Target, fumarate hydratase (archaeal; possibly one domain of the protein): MAVRLRTPLGEEDILTLRAGDVVHLSGTVYTARDSAHRKILELAGKGELPLDLEGAVIYHCGPVVRKGCGGYEVVSAGPTTSARMNRYLEGILPLGVRGIIGKGGMNPAPFKGRAVYFAFTGGAGSLAAKSIKKVREVLWLDELGTPEAVWVLEVEDFPLLVAIDANGSSLYGR

Starting binder, a 76-residue minibinder: GEEEEEEEERNREYRELMRELVREVERLSEEMGAEEAFEEFKRRLEEAELIEDVRKALLLGMVKDMVLEERIERAQ

Folding the sequences together gives this model.
Amino acid sequence: MAVRLRTPLGEEDILTLRAGDVVHLSGTVYTARDSAHRKILELAGKGELPLDLEGAVIYHCGPVVRKGCGGYEVVSAGPTTSARMNRYLEGILPLGVRGIIGKGGMNPAPFKGRAVYFAFTGGAGSLAAKSIKKVREVLWLDELGTPEAVWVLEVEDFPLLVAIDANGSSLYGR
Amino acid sequence: GEEEEEEEERNREYRELMRELVREVERLSEEMGAEEAFEEFKRRLEEAELIEDVRKALLLGMVKDMVLEERIERAQ
């Protein structure tokens, strides 16, 4: 039976997950790639971050987005390679982030006791788009451009594999 | 109850099997090449009847990204 999770994630949520578990995630998810991470960390350091990231889930993703009559629609949302964001982990996790979605894995040590890494695959961008029900807002779109902006997404039953858990286990063998 | 205890035991078995399969594919990738190791992983995963279809699909994607992405980047 798959675990059902809802954001914001609490400490109890992430401590009970084990590498190999499949979850169905619902709630708010924030996309971020390299530039978004730098922007988040810059503003957090000044006390000016307009986001509350306690219990948040960040999705390493530059989505393909279409502007429609009622706002934005996500056409495709496959993950980007998480290793590029390893350098931001020490700054991001203390902001209260409890989950990270991506592909290829990350350094597992920073996750211990703090957060989980959820694997999703690059070939499943259309499947991810089906789980995305709404674009709530977008931050820094003009400044960072579509793939680097922070897209604030509402997801429902987003299927994810726990690949690095908060107990020190990783499916990546590292 | 008994149903919850049995499901917990199956989950532990699934997790251990998944870890073993991923470790093996990493070792095989170094010996025979990423593409052949991935195909062997797919064969073994299909034979693992204890793993649910959703878990198989997600694990296939994770392993594909893990073993094949580095070679694509190096080819560029």
């Amino acid at each position: 039976m798959a675990v059902r999770l809802r954001t914001p994630l609490g400490e109890e949520d992430i401590l009970t997950l084990r590498a190999g578990d499949v979850v169905h995630l619902s709630g708010t998810v924030y996309t971020a790639r390299d530039s978004a991470h730098r922007k988040i960390l810059e503003l957090a350091g000044k006390g000016e971050l307009p986001l509350d990231l306690e219990g948040a889930v960040i999705y390493h993703c530059g989505p393909v987005v279409r502007k429609g009559c009622g706002g934005y629609e996500v056409v495709s949302a496959g993950p980007t390679t998480s290793a590029r964001m390893n350098r931001y982990l020490e700054g991001i996790l203390p902001l209260g982030v409890r989950g990270i979605i991506g592909k290829g894995g990350m350094n597992p040590a920073p996750f211990k006791g703090r957060a989980v890494y959820f694997a999703f695959t690059g070939g499943a961008g259309s499947l991810a788009a089906k789980s995305i029900k709404k674009v709530r807002e977008v931050l820094w779109l003009d400044e960072l451009g579509t793939p680097e902006a922070v897209w604030v997404l509402e997801v429902e039953d987003f299927p994810l594999l726990v690949a690095i858990d908060a107990n020190g286990s990783s499916l990546y063998g590292r | 109850g008994e149903e919850e205890e049995e499901e917990e035991e199956r989950n532990r078995e699934y997790r251990e099997l998944m870890r073993e399969l991923v470790r093996e594919v990493e070792r095989l990738s170094e010996e025979m090449g990423a593409e052949e190791a991935f195909e062997e992983f797919k064969r073994r995963l299909e034979e693992a009847e204890l793993i649910e279809d959703v878990r198989k699909a997600l694990l296939l994607g994770m392993v594909k990204d893990m073993v094949l992405e580095e070679r694509i980047e190096r080819a560029q």

Fumarate hydratase is the enzyme that interconverts fumarate and malate. The site considered here combines strand residues with the loops beside them. Its greasy part consists of V22, A119, F120, P159, L160 and L161 on strands, with L171 and Y172 on a loop. Charge comes from D21 on a strand and from R18, K103 and R174 in loops. Several loop residues, among them G122 and G173, also offer backbone atoms for hydrogen bonds.

The starting binder meets this surface with helices 1 and 3. On helix 3, L58 and M62 cover much of the greasy part, while D65 and E69 face K103 and T121 or T81. The backbone of G61 hydrogen-bonds to T121. On helix 1, R15 pairs with the target's D21, M18 rests on G20, and E7 reaches M1.

Every structure and every verdict below is computed from predicted models; nothing here was measured in a laboratory. Each candidate is compared with the incumbent, the best design so far, and replaces it only if it is predicted to be better.

## Candidate 1: E7D

The substitution is at position 7, near the start of helix 1. In the incumbent, which is the starting design, E7 hydrogen-bonds through its side chain to the backbone of the target's M1 and lies against that residue.

The predicted effect is neutral, and the incumbent stays. D7 has no steady contact with the target. Aspartate carries the same charge on a shorter side chain, so it probably cannot reach M1; losing that contact seems to cost little.

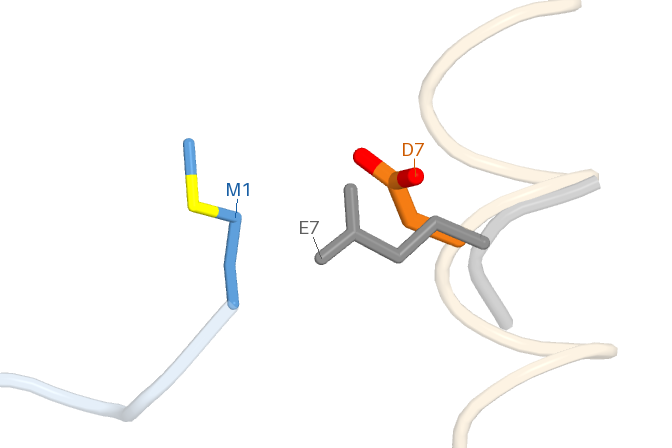
Close-up of E7D beside the target's M1, with the old side chain in gray, the new one in orange and the target residue in blue. Here and below, any dashes link polar atoms that lie close in one sampled model; the discussion ignores those that don't recur across predictions.

## Candidate 2: L58I/E69R

Two helix 3 substitutions arrive together. L58 sits among the target's V22, F120, P159, L160 and L161. E69 hydrogen-bonds to T81, touches it, and forms a salt bridge with K103.

The predicted effect is negative and large, so the incumbent stays. The model no longer places the binder on the site with confidence, which leaves no new contacts to read. R69 would bring positive charge towards K103, a plausible source of trouble, but L58I changed too, and the pair cannot be separated.

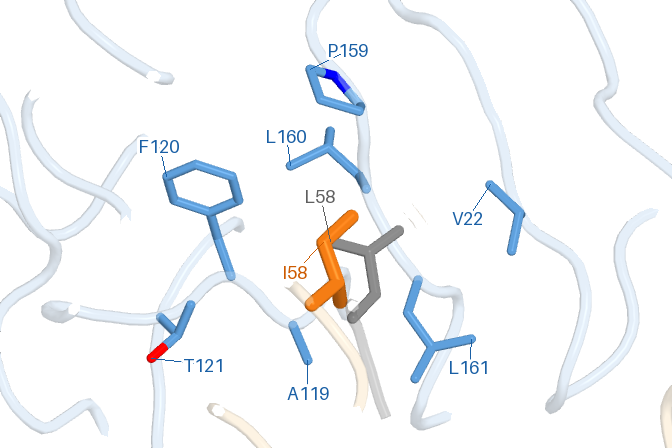
Close-up of L58I, with the target's V22, A119, F120, T121, P159, L160 and L161.

## Candidate 3: M66L

M66 is on helix 3, one turn beyond M62. Its contact is with the aromatic Y172 of the target. The substitution exchanges one hydrophobic side chain for another.

The predicted effect is positive, and M66L is carried forward in the new incumbent. L66 still rests against Y172, while L58, elsewhere on the helix, loses its contact with P159. The contact pattern therefore does not explain the gain; it shows only that leucine preserves the hydrophobic character of this spot.

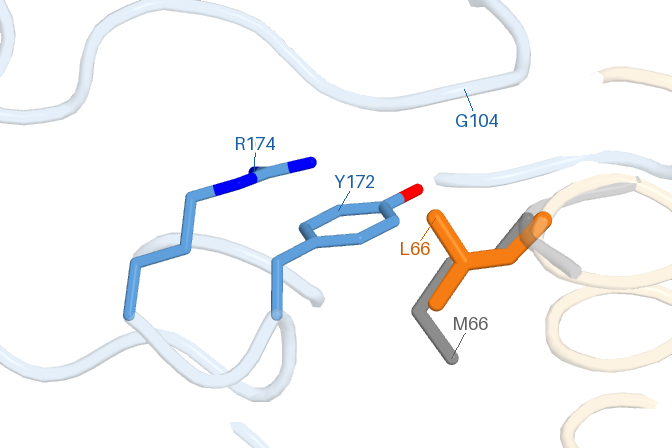
Close-up of M66L, with the target's G104, Y172 and R174.

## Candidate 4: M62Y

M62 lies in the middle of the helix 3 contact surface, touching the target's A119, L161, L171 and Y172. The substitution puts a tyrosine there.

The predicted effect is negative and large; the incumbent is retained. The binder's placement is no longer confident, so Y62 has no dependable contacts to describe. A likely reason is size: tyrosine is bulkier and more rigid than methionine, and may not fit where the flexible side chain did.

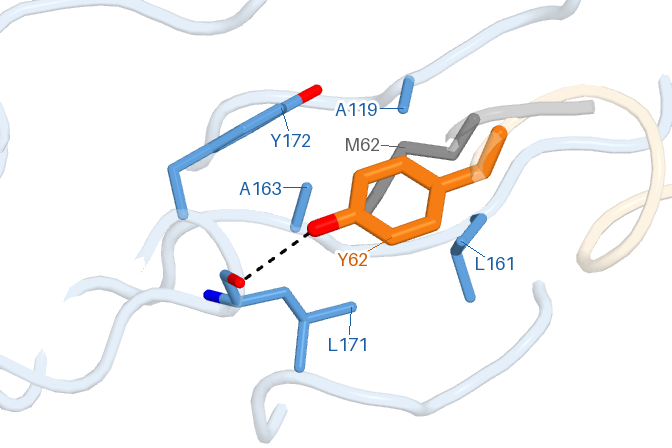
Close-up of M62Y, with the target's A119, L161, A163, L171 and Y172.

## Candidate 5: E30D

E30 is on helix 1 and has no steady contact with the target. The substitution keeps the negative charge and shortens the side chain.

Here the predicted effect is negative, and the incumbent stays as it was. D30 makes no steady contact either, and L58 even regains P159. Nothing at the interface accounts for the decline.

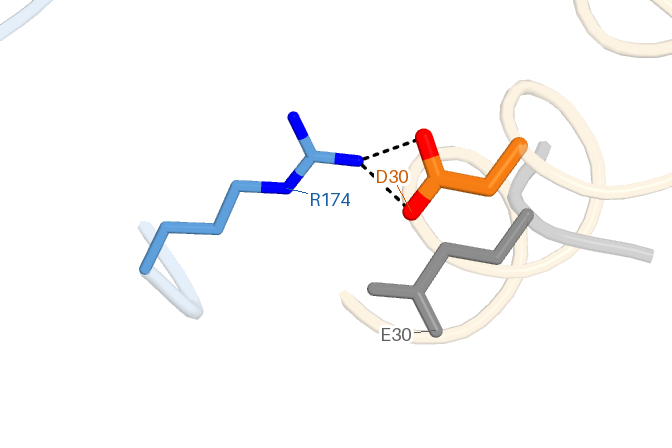
Close-up of E30D, with the target's R174.

## Candidate 6: E26R

E26, also on helix 1, uses its side chain to hydrogen-bond to the backbone of the target's G173. The substitution reverses its charge.

The predicted effect is negative, so E26 remains in the incumbent. R26 hydrogen-bonds to the backbone of Y172 instead. Other contacts appear as well: E7 with the backbone of M1, and L58 with F120 and P159. More contacts do not make this a better candidate. One possible reason is charge, since an arginine here adds positive charge in the neighborhood of the target's R174.

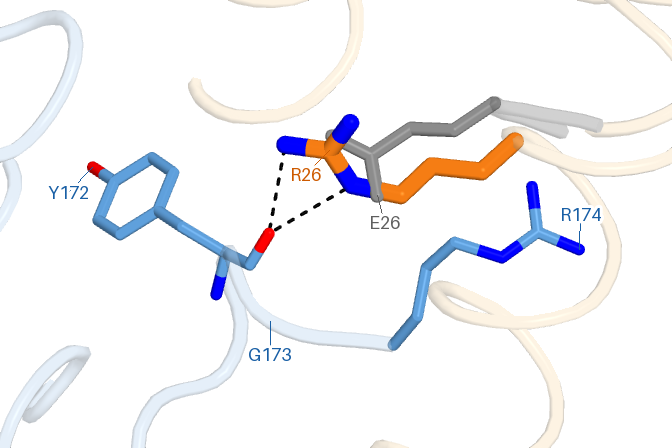
Close-up of E26R, with the target's Y172, G173 and R174.

## Candidate 7: L66I

Position 66 returns, now as the leucine carried by the incumbent, which lies against Y172. Isoleucine has the same number of carbons and is similarly hydrophobic, but it branches closer to the backbone.

The predicted effect is negative and large, and L66 is kept. The binder loses its confident placement, so no contact can be assigned to I66. Because size and greasiness hardly change, the shape of the side chain is the likeliest culprit.

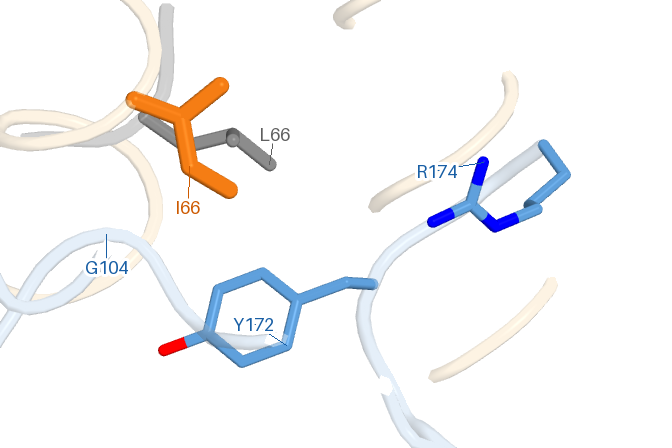
Close-up of L66I, with the target's G104, Y172 and R174.

## Candidate 8: R15F

On helix 1, R15 lies along the target's R18 and forms a salt bridge with D21. The substitution removes the charge and introduces an aromatic ring.

The predicted effect is neutral, and the incumbent does not change. F15 settles against A19, S169 and L171. M18 gains L161 and L171, while M62 gives up L161. The new hydrophobic contacts may roughly compensate for the lost salt bridge.

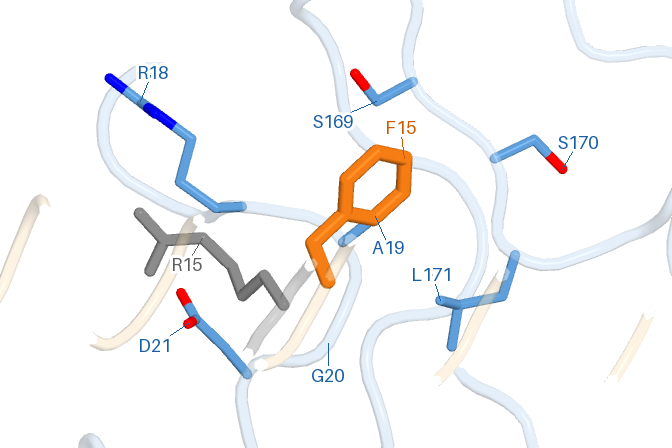
Close-up of R15F, with the target's R18, A19, G20, D21, S169, S170 and L171.

## Candidate 9: L58R/D65N

Both substitutions are on helix 3. L58 touches V22, L160 and L161. D65 lies against K103, hydrogen-bonds to T121, and uses its side chain to hydrogen-bond to the backbone of G122.

The predicted effect is negative and large, leaving the incumbent in place. No trustworthy placement remains. R58 would put a charge among hydrophobic residues, and N65 would remove the negative charge near K103. Either could plausibly hurt, and this candidate cannot say which does.

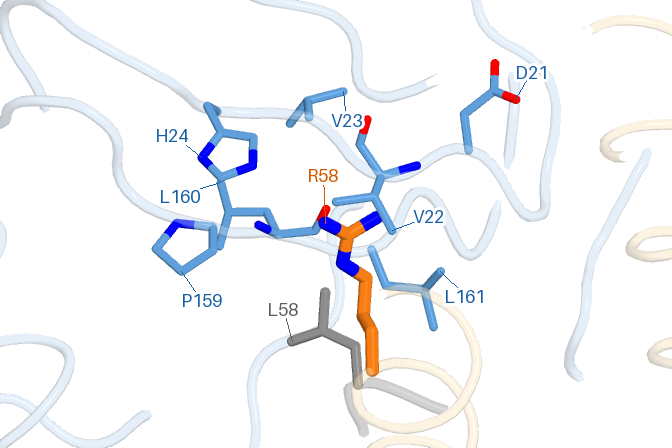
Close-up of L58R, with the variant laid onto the earlier design's pose and the target's D21, V22, V23, H24, P159, L160 and L161.

## Candidate 10: S29M

S29 is on helix 1 and has no steady contact with the target. The substitution replaces a small polar side chain with a long hydrophobic one.

The predicted effect is positive, and S29M joins the incumbent. M29 does not touch the target steadily either. Two contacts appear elsewhere: V22 of the binder meets the target's L171, and the backbone of G61 hydrogen-bonds to T121. Any benefit must therefore be indirect, and the contacts do not reveal how it arises.

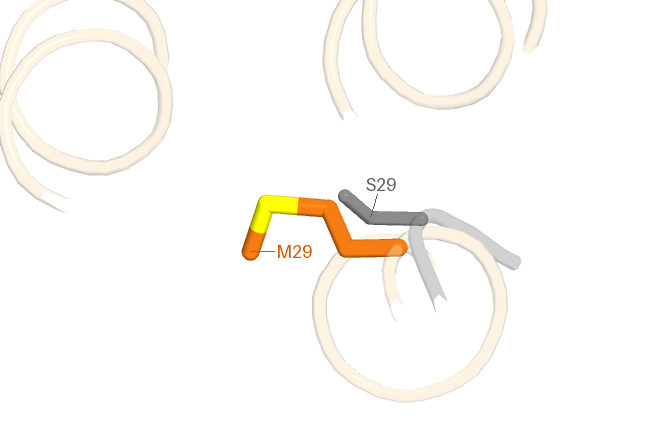
Close-up of S29M, where no target residue is close enough to be drawn.

## Candidate 11: L66H

L66 still lies against the target's Y172. This substitution offers that tyrosine a histidine, which is aromatic but also polar.

The predicted effect is negative and large, and the incumbent keeps L66. H66 does contact Y172, and there are gains elsewhere: R19 hydrogen-bonds to S169, and L58 reaches L160. Against these, E26 loses its hydrogen bond to the backbone of G173, and G61 loses its backbone bond to T121. The polarity of histidine is a reasonable suspect, since touching Y172 is evidently not enough.

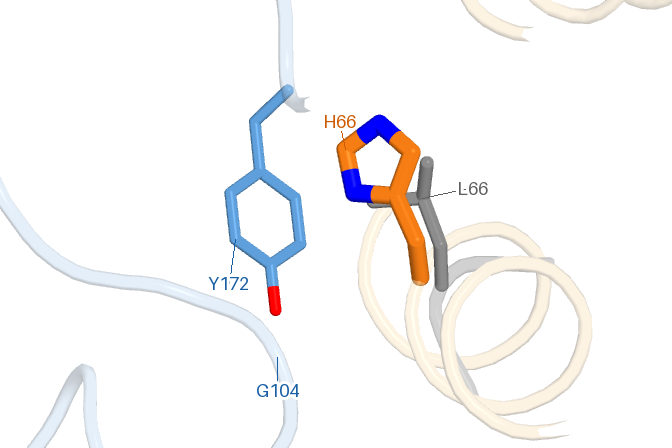
Close-up of L66H, with the target's G104 and Y172.

## Candidate 12: D65K

D65 now changes alone. In the incumbent it touches K103 and T121, hydrogen-bonds to T121, and reaches the backbone of G122 with its side chain. The substitution swaps its negative charge for a positive one.

The predicted effect is negative and large; D65 stays. The model cannot settle on a placement for the binder. The probable reason is repulsion between K65 and the target's K103, where the incumbent has opposite charges.

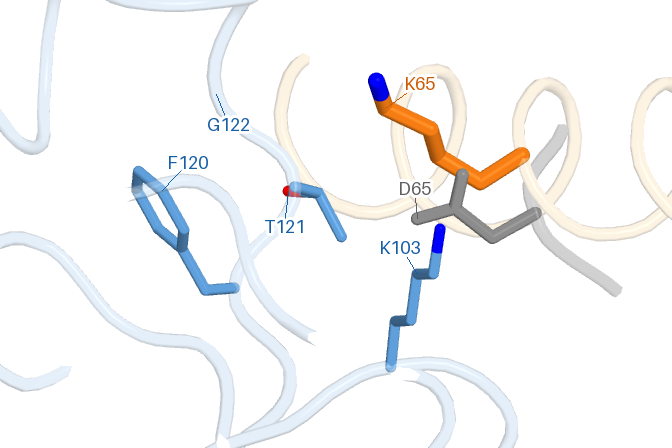
Close-up of D65K, with the target's K103, F120, T121 and G122.

## Candidate 13: R15K

Back on helix 1, R15 lies along R18 and pairs with D21. Lysine keeps the positive charge but lacks arginine's broad, flat end group.

The predicted effect is negative and large, so the incumbent retains R15. Confidence in the binder's placement disappears, and with it any readable contact for K15. Charge alone evidently does not satisfy this position. Breadth may matter, as arginine and the phenylalanine tried earlier both have a broad, flat group and lysine does not.

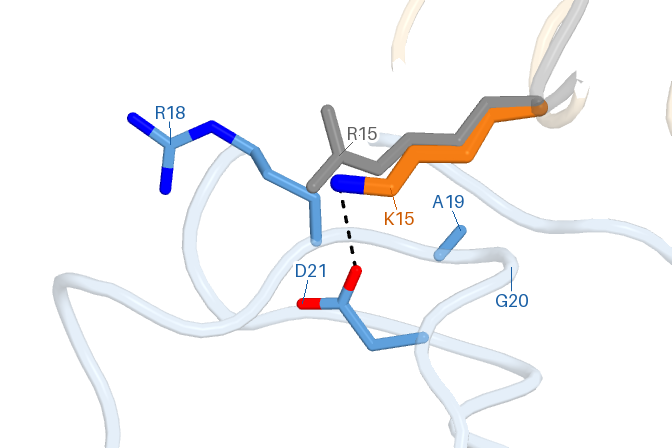
Close-up of R15K, with the target's R18, A19, G20 and D21.

## Candidate 14: M32R

M32 is near the end of helix 1, without steady contact with the target. The substitution replaces a hydrophobic side chain with a charged one.

The predicted effect is positive, and M32R enters the incumbent. R32 gains no steady contact, and no other contact changes. The interface offers no explanation for this improvement.

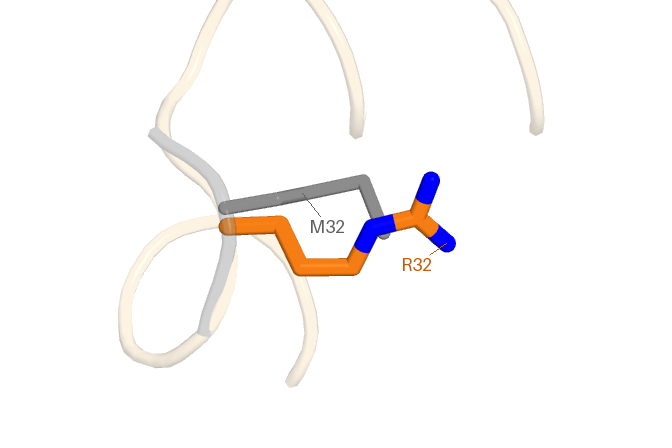
Close-up of M32R, where no target residue is close enough to be drawn.

## Candidate 15: E30D

This substitution has been seen before, but the incumbent now also carries S29M and M32R, both close to position 30 in sequence. E30 still has no steady contact with the target.

This time the predicted effect is neutral, and the incumbent keeps E30. D30 makes no steady contact. The earlier penalty is not reproduced in the new background, and the contacts do not show why.

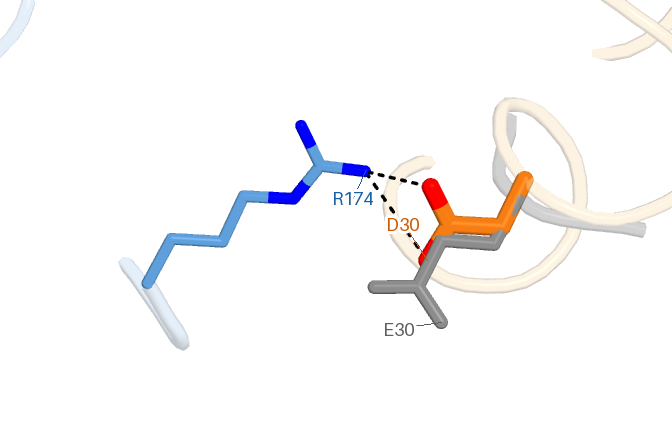
Close-up of E30D in the later incumbent, with the target's R174.

## Candidate 16: Y14R/R55H

One substitution falls on each contacting helix. Y14, on helix 1, has only marginal contact with G20 and D21. R55, on helix 3, hydrogen-bonds through its side chain to the backbone of G20 and lies against V22.

The predicted effect is positive, and both substitutions are carried forward. R14 makes no steady contact. H55 keeps V22 but not the bond to G20, while R15 gains contact with A19. R14 may be favorable for its positive charge near D21, but the pair was never split, so neither change can claim the gain.

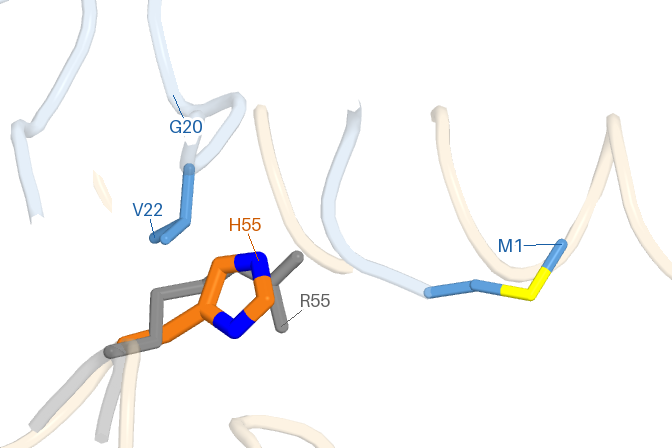
Close-up of R55H, with the target's M1, G20 and V22.

## Candidate 17: R19K

R19, on helix 1, only grazes the target's S169, S170 and L171. The substitution exchanges one long, positively charged side chain for another.

The predicted effect is neutral, and the incumbent stands. K19 hydrogen-bonds to S169 and rests against L171, firmer contacts than before, yet without a predicted benefit. The similar length and charge of the two residues probably make them interchangeable here.

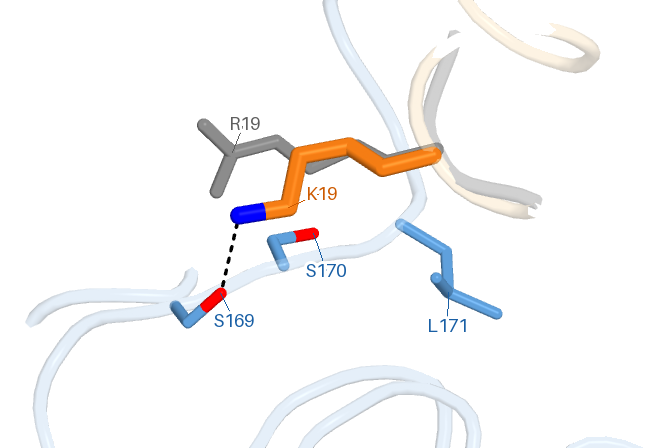
Close-up of R19K, with the target's S169, S170 and L171.

## Candidate 18: R15E/K64H

R15 now lies against R18, A19 and G20; it pairs with D21, despite the like charge of nearby R18. K64, on helix 3, has slight contact with T121 and G123. Both are substituted.

The predicted effect is negative, and the incumbent is unchanged. E15 touches A19 but sits near the target's D165, which is also negative. H64 has no steady contact. M18 gains L161, and R19 hydrogen-bonds to the backbone of S170. Repulsion between E15 and the target's acidic residues is a likely contributor, though K64H may share the blame.

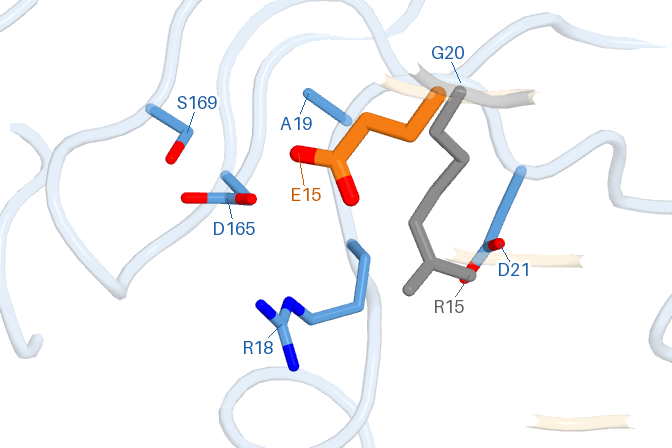
Close-up of R15E, with the target's R18, A19, G20, D21, D165 and S169.

## The best design

The last incumbent is the overall best. It carries Y14R, S29M, M32R, R55H and M66L, and its predicted improvement over the starting design is large. The model places it on the target with confidence, but whether it binds in reality is unknown.

Final binder: GEEEEEEEERNRERRELMRELVREVERLMEERGAEEAFEEFKRRLEEAELIEDVHKALLLGMVKDLVLEERIERAQ

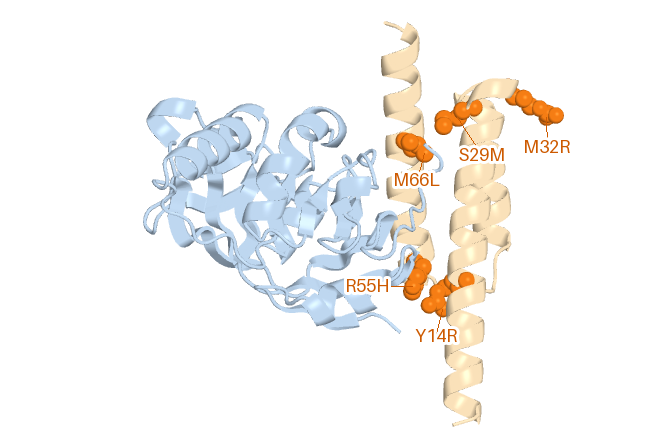
The whole final complex, with the target in pale blue, the binder in pale orange and the side chains that differ from the start as orange spheres.

## What this target wants from a binder

The predictions favor a hydrophobic center on helix 3. L58 covers V22, P159, L160 and L161, and M62 covers A119, L161, L171 and Y172. At 62, a flexible methionine is favored over a bulky tyrosine. At 58, leucine is the safe choice, although both alternatives were tried alongside a second substitution. Position 66, facing Y172, is exacting: leucine is favored over methionine, and isoleucine and histidine are both strongly disfavored.

Around that center, charge should complement the target. Position 65 calls for aspartate, near K103, T121 and the backbone of G122; lysine there is strongly disfavored. Glutamate at 26, bonded to the backbone of G173, is favored over arginine. Glutamate at 69 bonds to T81 in the final model, but its replacement was never tested alone.

Position 15 suits arginine, which pairs with D21. Phenylalanine is predicted to do about as well, lysine much worse, and glutamate worse in a paired test. A positive charge by itself is therefore a poor guide. Positions 7 and 19 tolerate the conservative changes tried.

Finally, not all the gains come from visible contacts. S29M and M32R help in the predictions without steadily touching the target, and E30D changes its effect with the background. What to avoid is clearer: like charges facing K103, bulk at 62, and a branched or polar replacement at 66. Adding contacts is no guarantee of a better design, as E26R and L66H both show.